Editing a nanobody against an HNH endonuclease from Nocardia

The target, Nocardia HNH endonuclease (possibly one domain of it): MSTDRDRVAEVLSRIDAANARIERTGELGEQVGGGRAPSRSATFKCASADLHIATQARNQLLIDMVGDAESVPAELAAQLRMTGRHAASVLQIARTGTEQLQRHTFGFITTK

The starting nanobody, numbered sequentially rather than by an antibody scheme: EVQLVESGGGLVQAGGSLRLSCVASGIIIDDHWLAWYRQPPGNERDWVATIHLEKARYADSVKGRFTVSRDNAKNTLYLQMNSLEPEDTATYYCWDMLFEIWGQGTLVTVSS

All structures and binding effects described here are computed predictions, not measurements.

Would ordering M97L give a better binder than the starting design? Yes, it is predicted to be better, and it becomes the running best. In CDR3, methionine lies against target I22, F44 and S48, while leucine keeps only F44. Elsewhere, binder D30 gains a hydrogen bond to target T83, and binder F99 reaches target L101. The shorter, branched side chain may let the surrounding loops settle more comfortably.

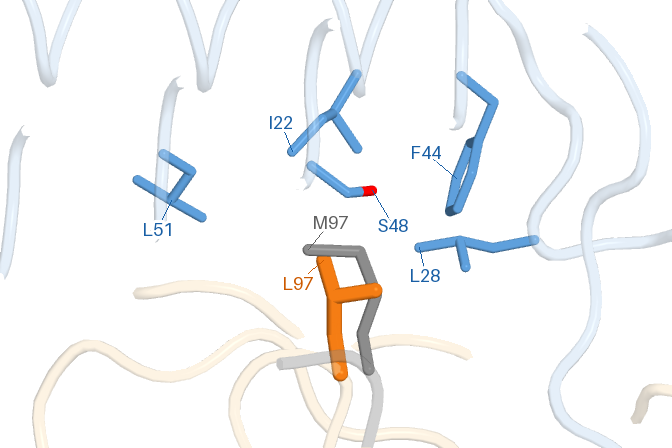
M97L beside target I22, F44 and S48, with the old side chain gray, the new one orange and target residues blue. The close-ups each come from a single predicted structure, whose polar contacts are dashed; the text goes by what most predictions agree on, which may be fewer bonds.

Is the R57Y version a better binder than the running best? No, they are predicted to be on par, so R57 stays. This CDR2 arginine only grazes target E23 and G26, whereas tyrosine hydrogen-bonds to E23 and rests against target L28. Binder W95 loses its own contact with L28, which may cancel the gain.

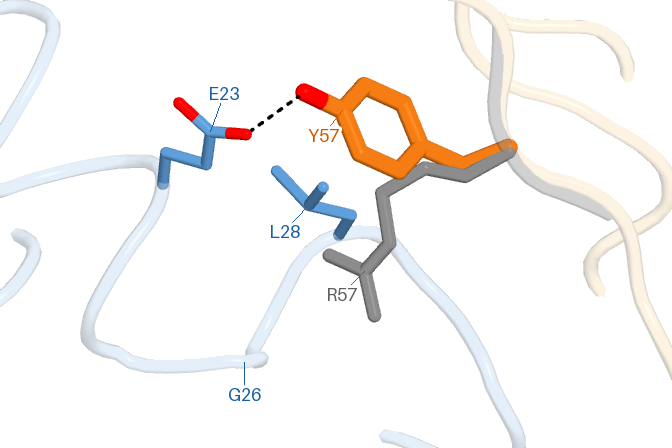
R57Y with target E23, G26 and L28.

Does the D31G + W95S + F99V variant bind more tightly or more loosely than the running best? Much more loosely, by prediction. In CDR1, D31 gives up its salt bridge to target R58. In CDR3, the small replacements lose the contacts of W95 with target L28 and P38, and of F99 with target L101 and H104. The binder also shifts, and no single edit can be blamed.

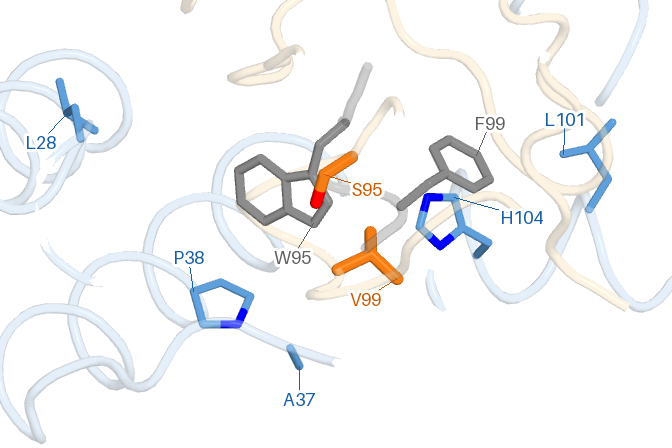
W95S + F99V with target L28, P38, L101 and H104.

Would ordering H52A give a better binder? No, a far worse one is predicted. The CDR2 histidine leans on target N19, while alanine makes no lasting contact. Binder W95 and F99 also part from target L28 and L101 respectively, suggesting that the ring helps position more than its own loop.

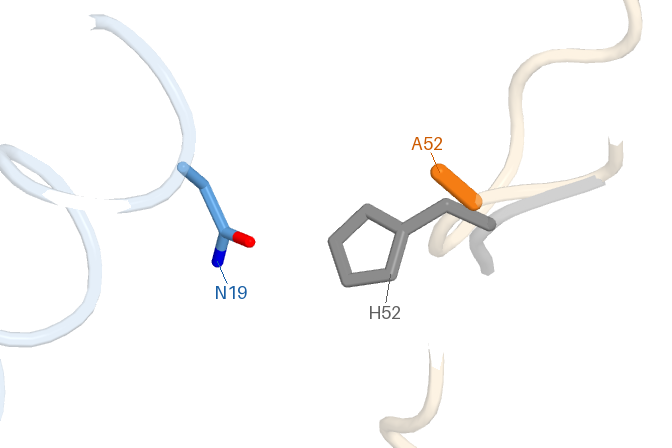
H52A beside target N19.

Is the H52R version a better binder than the running best? No, it is modelled as a poorer one. Arginine still touches target N19, but binder W33 loses target N19 and I22, and binder W95 loses target L28. A long, flexible side chain seems to replace the ring only in part.

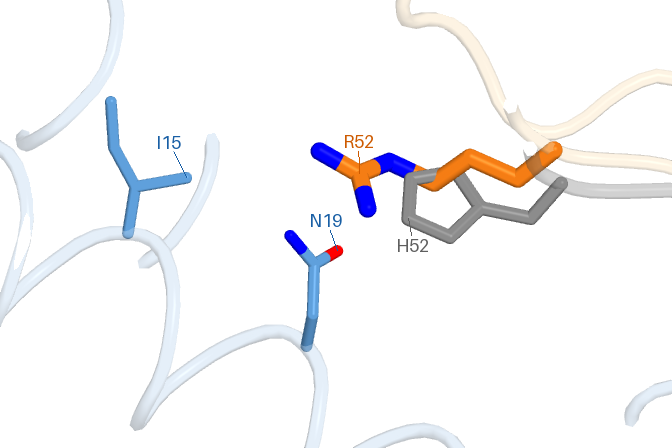
H52R with target I15 and N19.

Does the D30I variant bind more tightly or more loosely? Far more loosely than the running best, in the prediction. This CDR1 edit trades a hydrogen bond to target T83 for contact with target H86. The likely cost is the loss of a polar, negatively charged group beside T83 and the target's positive R85.

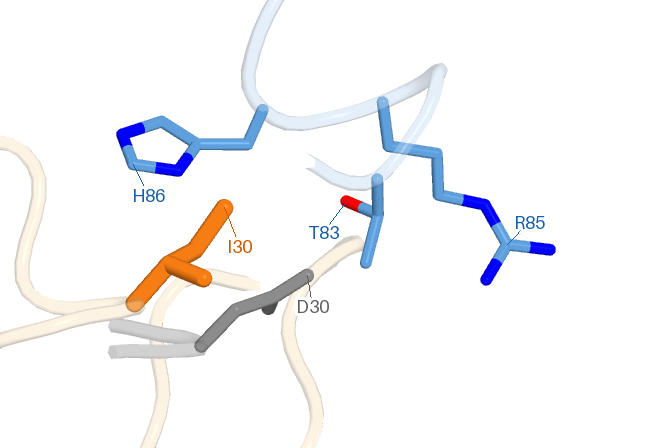
D30I with target T83, R85 and H86.

Would ordering G26L give a better binder? Yes, a better one is predicted, and G26L joins M97L in the running best. The CDR1 glycine only brushes target L101, and leucine adds equally faint contacts with target S89 and I93. These hardly explain the gain, though leucine may suit that largely nonpolar patch or restrain the loop.

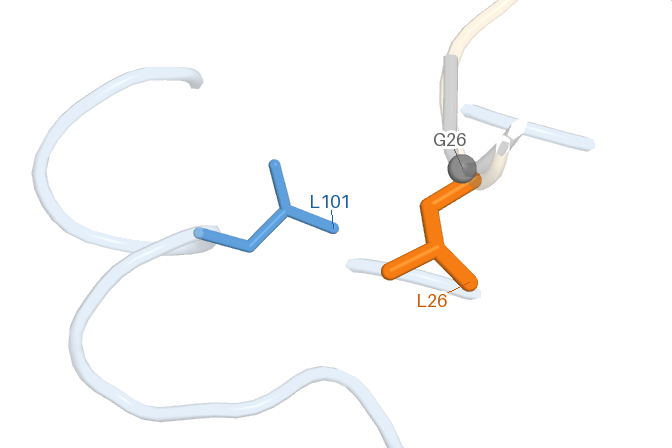
G26L beside target L101.

Is the H52T version a better binder than the running best? No, it is predicted to be much poorer. Threonine loses the histidine's contact with target N19 and merely skims target E23 and L28. New contacts appear at target H86 and V32, but CDR3 loses contacts with target L28 and I22 and a backbone hydrogen bond to target H104. In this pose, threonine seems too short to stand in for the ring.

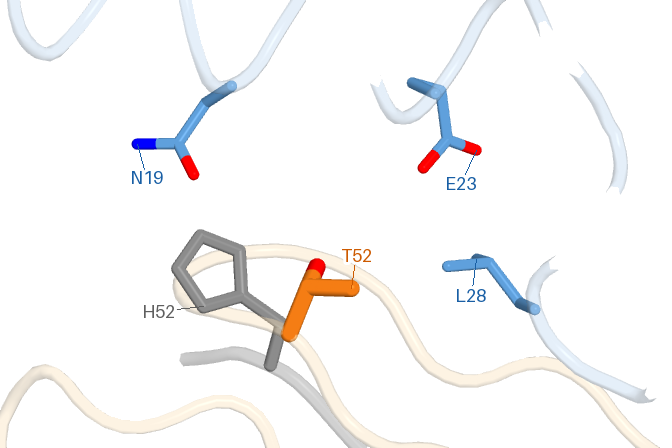
H52T with target N19, E23 and L28.

Does the H52T + R57Y + L97Q variant bind more tightly or more loosely? More tightly, by prediction, and all three edits enter the running best. The binder shifts, and T52 hydrogen-bonds to target E23 in place of the histidine's contact with target N19. Y57 exchanges the salt bridge that arginine has by now formed with E23 for a hydrogen bond to the backbone of target I22, and lies against I22 and V32. Q97 leaves target I22, keeps F44 and hydrogen-bonds to S48.

Meanwhile, binder W33 moves from target E23 and L28 to F44 and A47. Since neither H52T nor R57Y helps alone in the earlier designs, the edits appear to cooperate in a new pose.

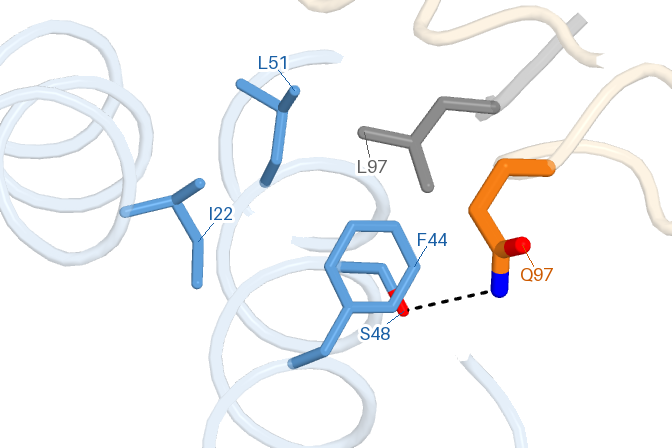
L97Q with target I22, F44, S48 and L51.

Would ordering F99S give a better binder? No, the expected result is far worse. The CDR3 phenylalanine sits against target H52 and H104. Serine holds neither, and the binder adopts a different pose, suggesting that the ring is an anchor.

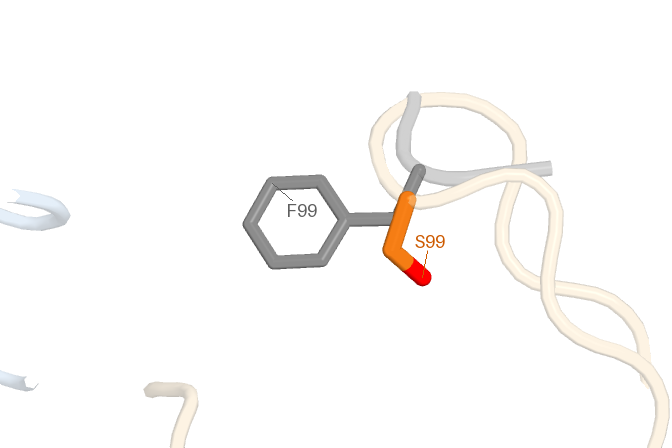
F99S with the old binder laid onto the new pose, and no target residue near enough to draw.

Is the F99Y version a better binder than the running best? No, they are computed to be on par, and F99 stays. Tyrosine meets the same target histidines, H52 and H104, so the ring apparently does the work and the hydroxyl adds little.

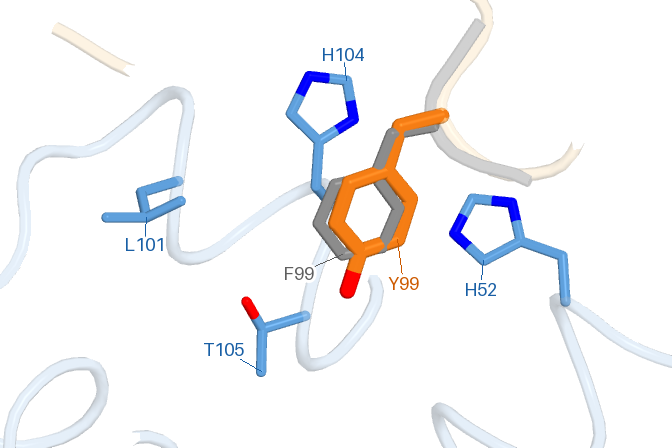
F99Y with target H52, L101, H104 and T105.

Does the D31P + L53W + F99L variant bind more tightly or more loosely? Much more loosely, as modelled. Proline loses the salt bridge to target R58, which binder D30 takes over as the pose shifts. In CDR2, position 53 leaves target N19 and E23 for H86, while L99 keeps target H104 but loses target H52. Binder W33 also loses its hydrogen bond to target N19. The three edits' shares of the damage cannot be separated.

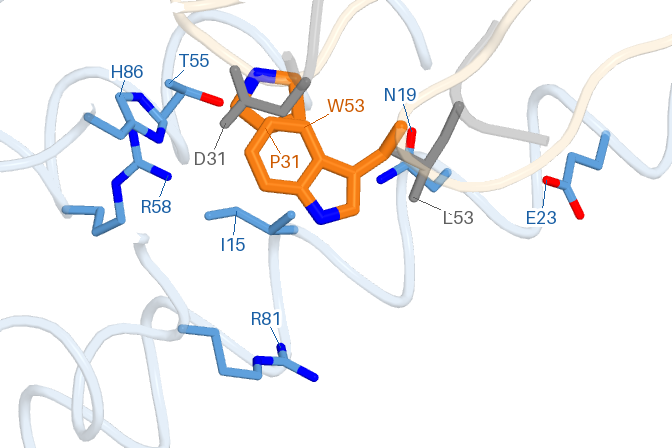
D31P + L53W with target N19, E23, T55, R58 and H86.

Would ordering E54Q give a better binder? No, an equivalent one is predicted, so E54 stays. This CDR2 edit removes a negative charge close to target E23 and preserves the backbone hydrogen bond to it. The apparent repulsion probably costs little.

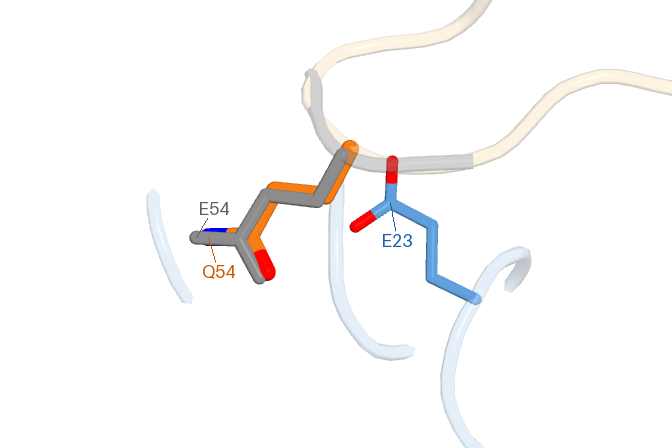
E54Q beside target E23.

Is the T52Y version a better binder than the running best? No, it is predicted to be far poorer. Tyrosine hydrogen-bonds to target N19 instead of E23, and the pose shifts, with binder W33 leaving target N19 and F44 for E23 and L28. The large ring probably does not fit the arrangement that threonine supports.

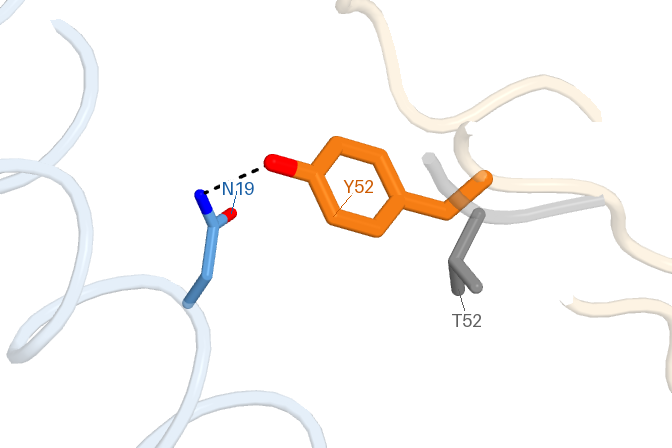
T52Y beside target N19, with the old binder laid onto the new pose.

Does the I27W variant bind more tightly or more loosely? Far more loosely, according to the prediction. The CDR1 isoleucine nestles against target L101, which tryptophan scarcely reaches despite its size. The binder shifts, and its W33 loses target F44, A47 and S48. Extra bulk here may lever the central contacts apart.

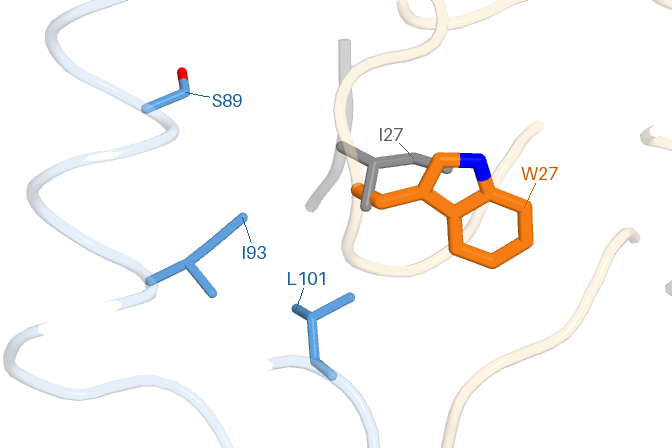
I27W with target S89, I93 and L101.

Would ordering Y57R give a better binder? No, a much worse one is predicted. Restoring arginine brings a salt bridge to target E23 and contact with L28, but forfeits the hold on target I22 and V32. The pose shifts, drawing binder W33 off target A47 and S48. Tyrosine, neutral in the earlier design, thus appears important alongside T52 and Q97.

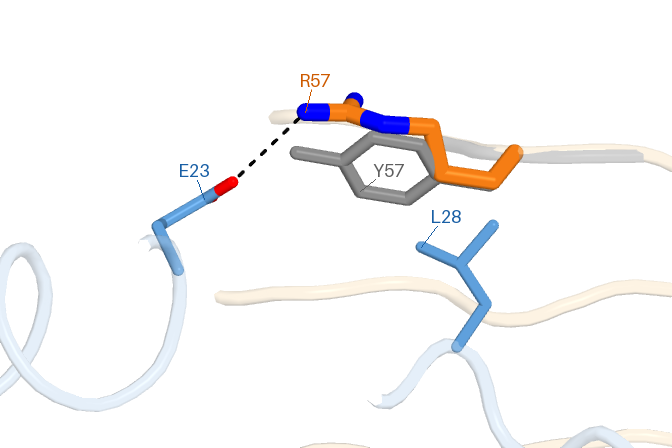
Y57R with target E23 and L28, the old binder laid onto the new pose.

Is the L53R version a better binder than the running best? No, the prediction puts them on par, and L53 stays. Arginine retains the contact with target N19 and the backbone hydrogen bond to target E23. It adds a salt bridge to target D16 but approaches the target's positive R81, so the charge effects may offset each other.

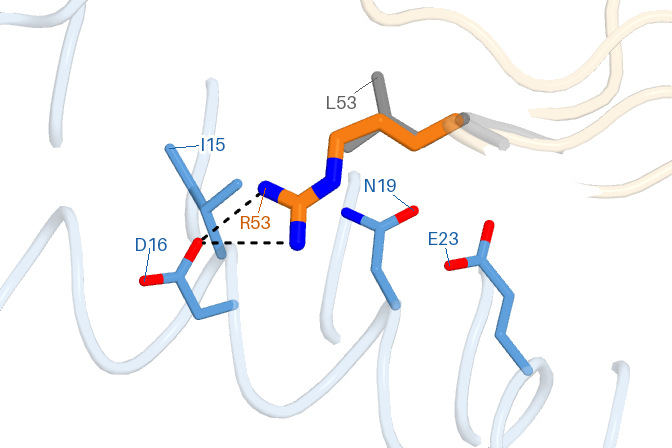
L53R with target I15, D16, N19 and E23.

Does the Q97M variant bind more tightly or more loosely? Much more loosely than the running best, by prediction. Methionine still touches target F44 but lacks glutamine's hydrogen bond to target S48. The pose shifts, and binder W33 slips from target F44 and A47 back to E23 and L28. The amide probably helps hold the newer pose in place.

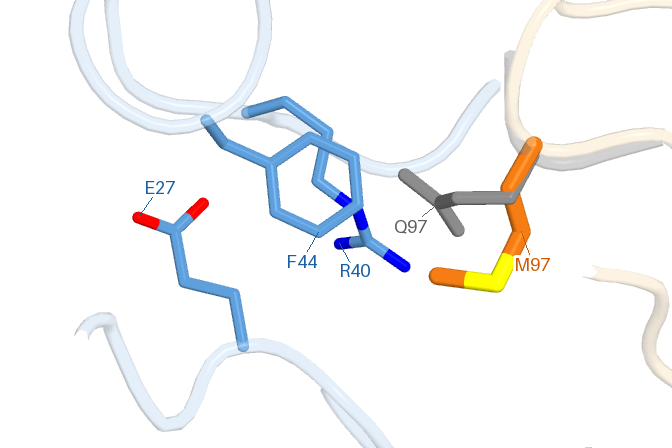
Q97M with target E27, R40 and F44, the old binder laid onto the new pose.

Which design is best overall? It carries G26L + H52T + R57Y + M97Q relative to the start, and is predicted to be a far better binder, with a confidently modelled interface.

Its sequence: EVQLVESGGGLVQAGGSLRLSCVASLIIIDDHWLAWYRQPPGNERDWVATITLEKAYYADSVKGRFTVSRDNAKNTLYLQMNSLEPEDTATYYCWDQLFEIWGQGTLVTVSS

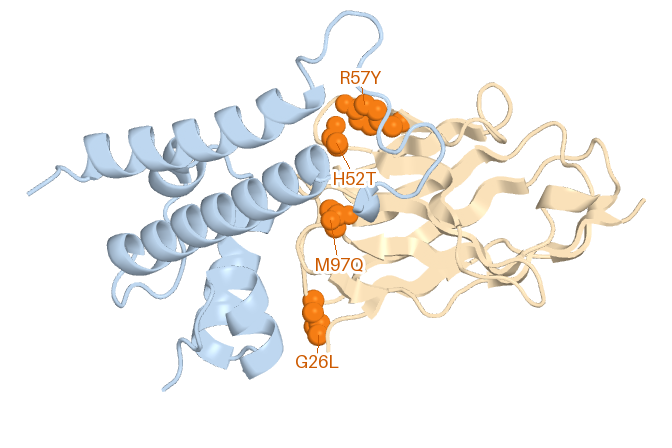
The whole final complex, with the target pale blue, the binder pale orange and side chains that differ from the start as orange spheres.

What does this target want from a binder? The predictions favor a cooperating set of side chains: a small hydroxyl-bearing threonine at 52 for target E23, tyrosine at 57 for target I22 and V32, and glutamine at 97 for target F44 and S48. With these in place, binder W33, itself never edited, hydrogen-bonds to target N19 and lies across target I22, F44, A47, S48 and L51.

Around that center, they favor an aromatic ring at 99, either phenylalanine or tyrosine, against target H52 and H104. In CDR1 they favor aspartates at 30 and 31, which pair with target R85 and R58, and medium-sized nonpolar residues at 26 and 27 near target L101.

The predictions argue against tryptophan at 27, tyrosine at 52, isoleucine at 30, losing the ring at 99, and changing the set at 52, 57 and 97 piecemeal. The charge edits at 53 and 54 bring no computed gain. A new salt bridge or hydrogen bond is not enough on its own, and is best judged by what happens to the rest of the interface.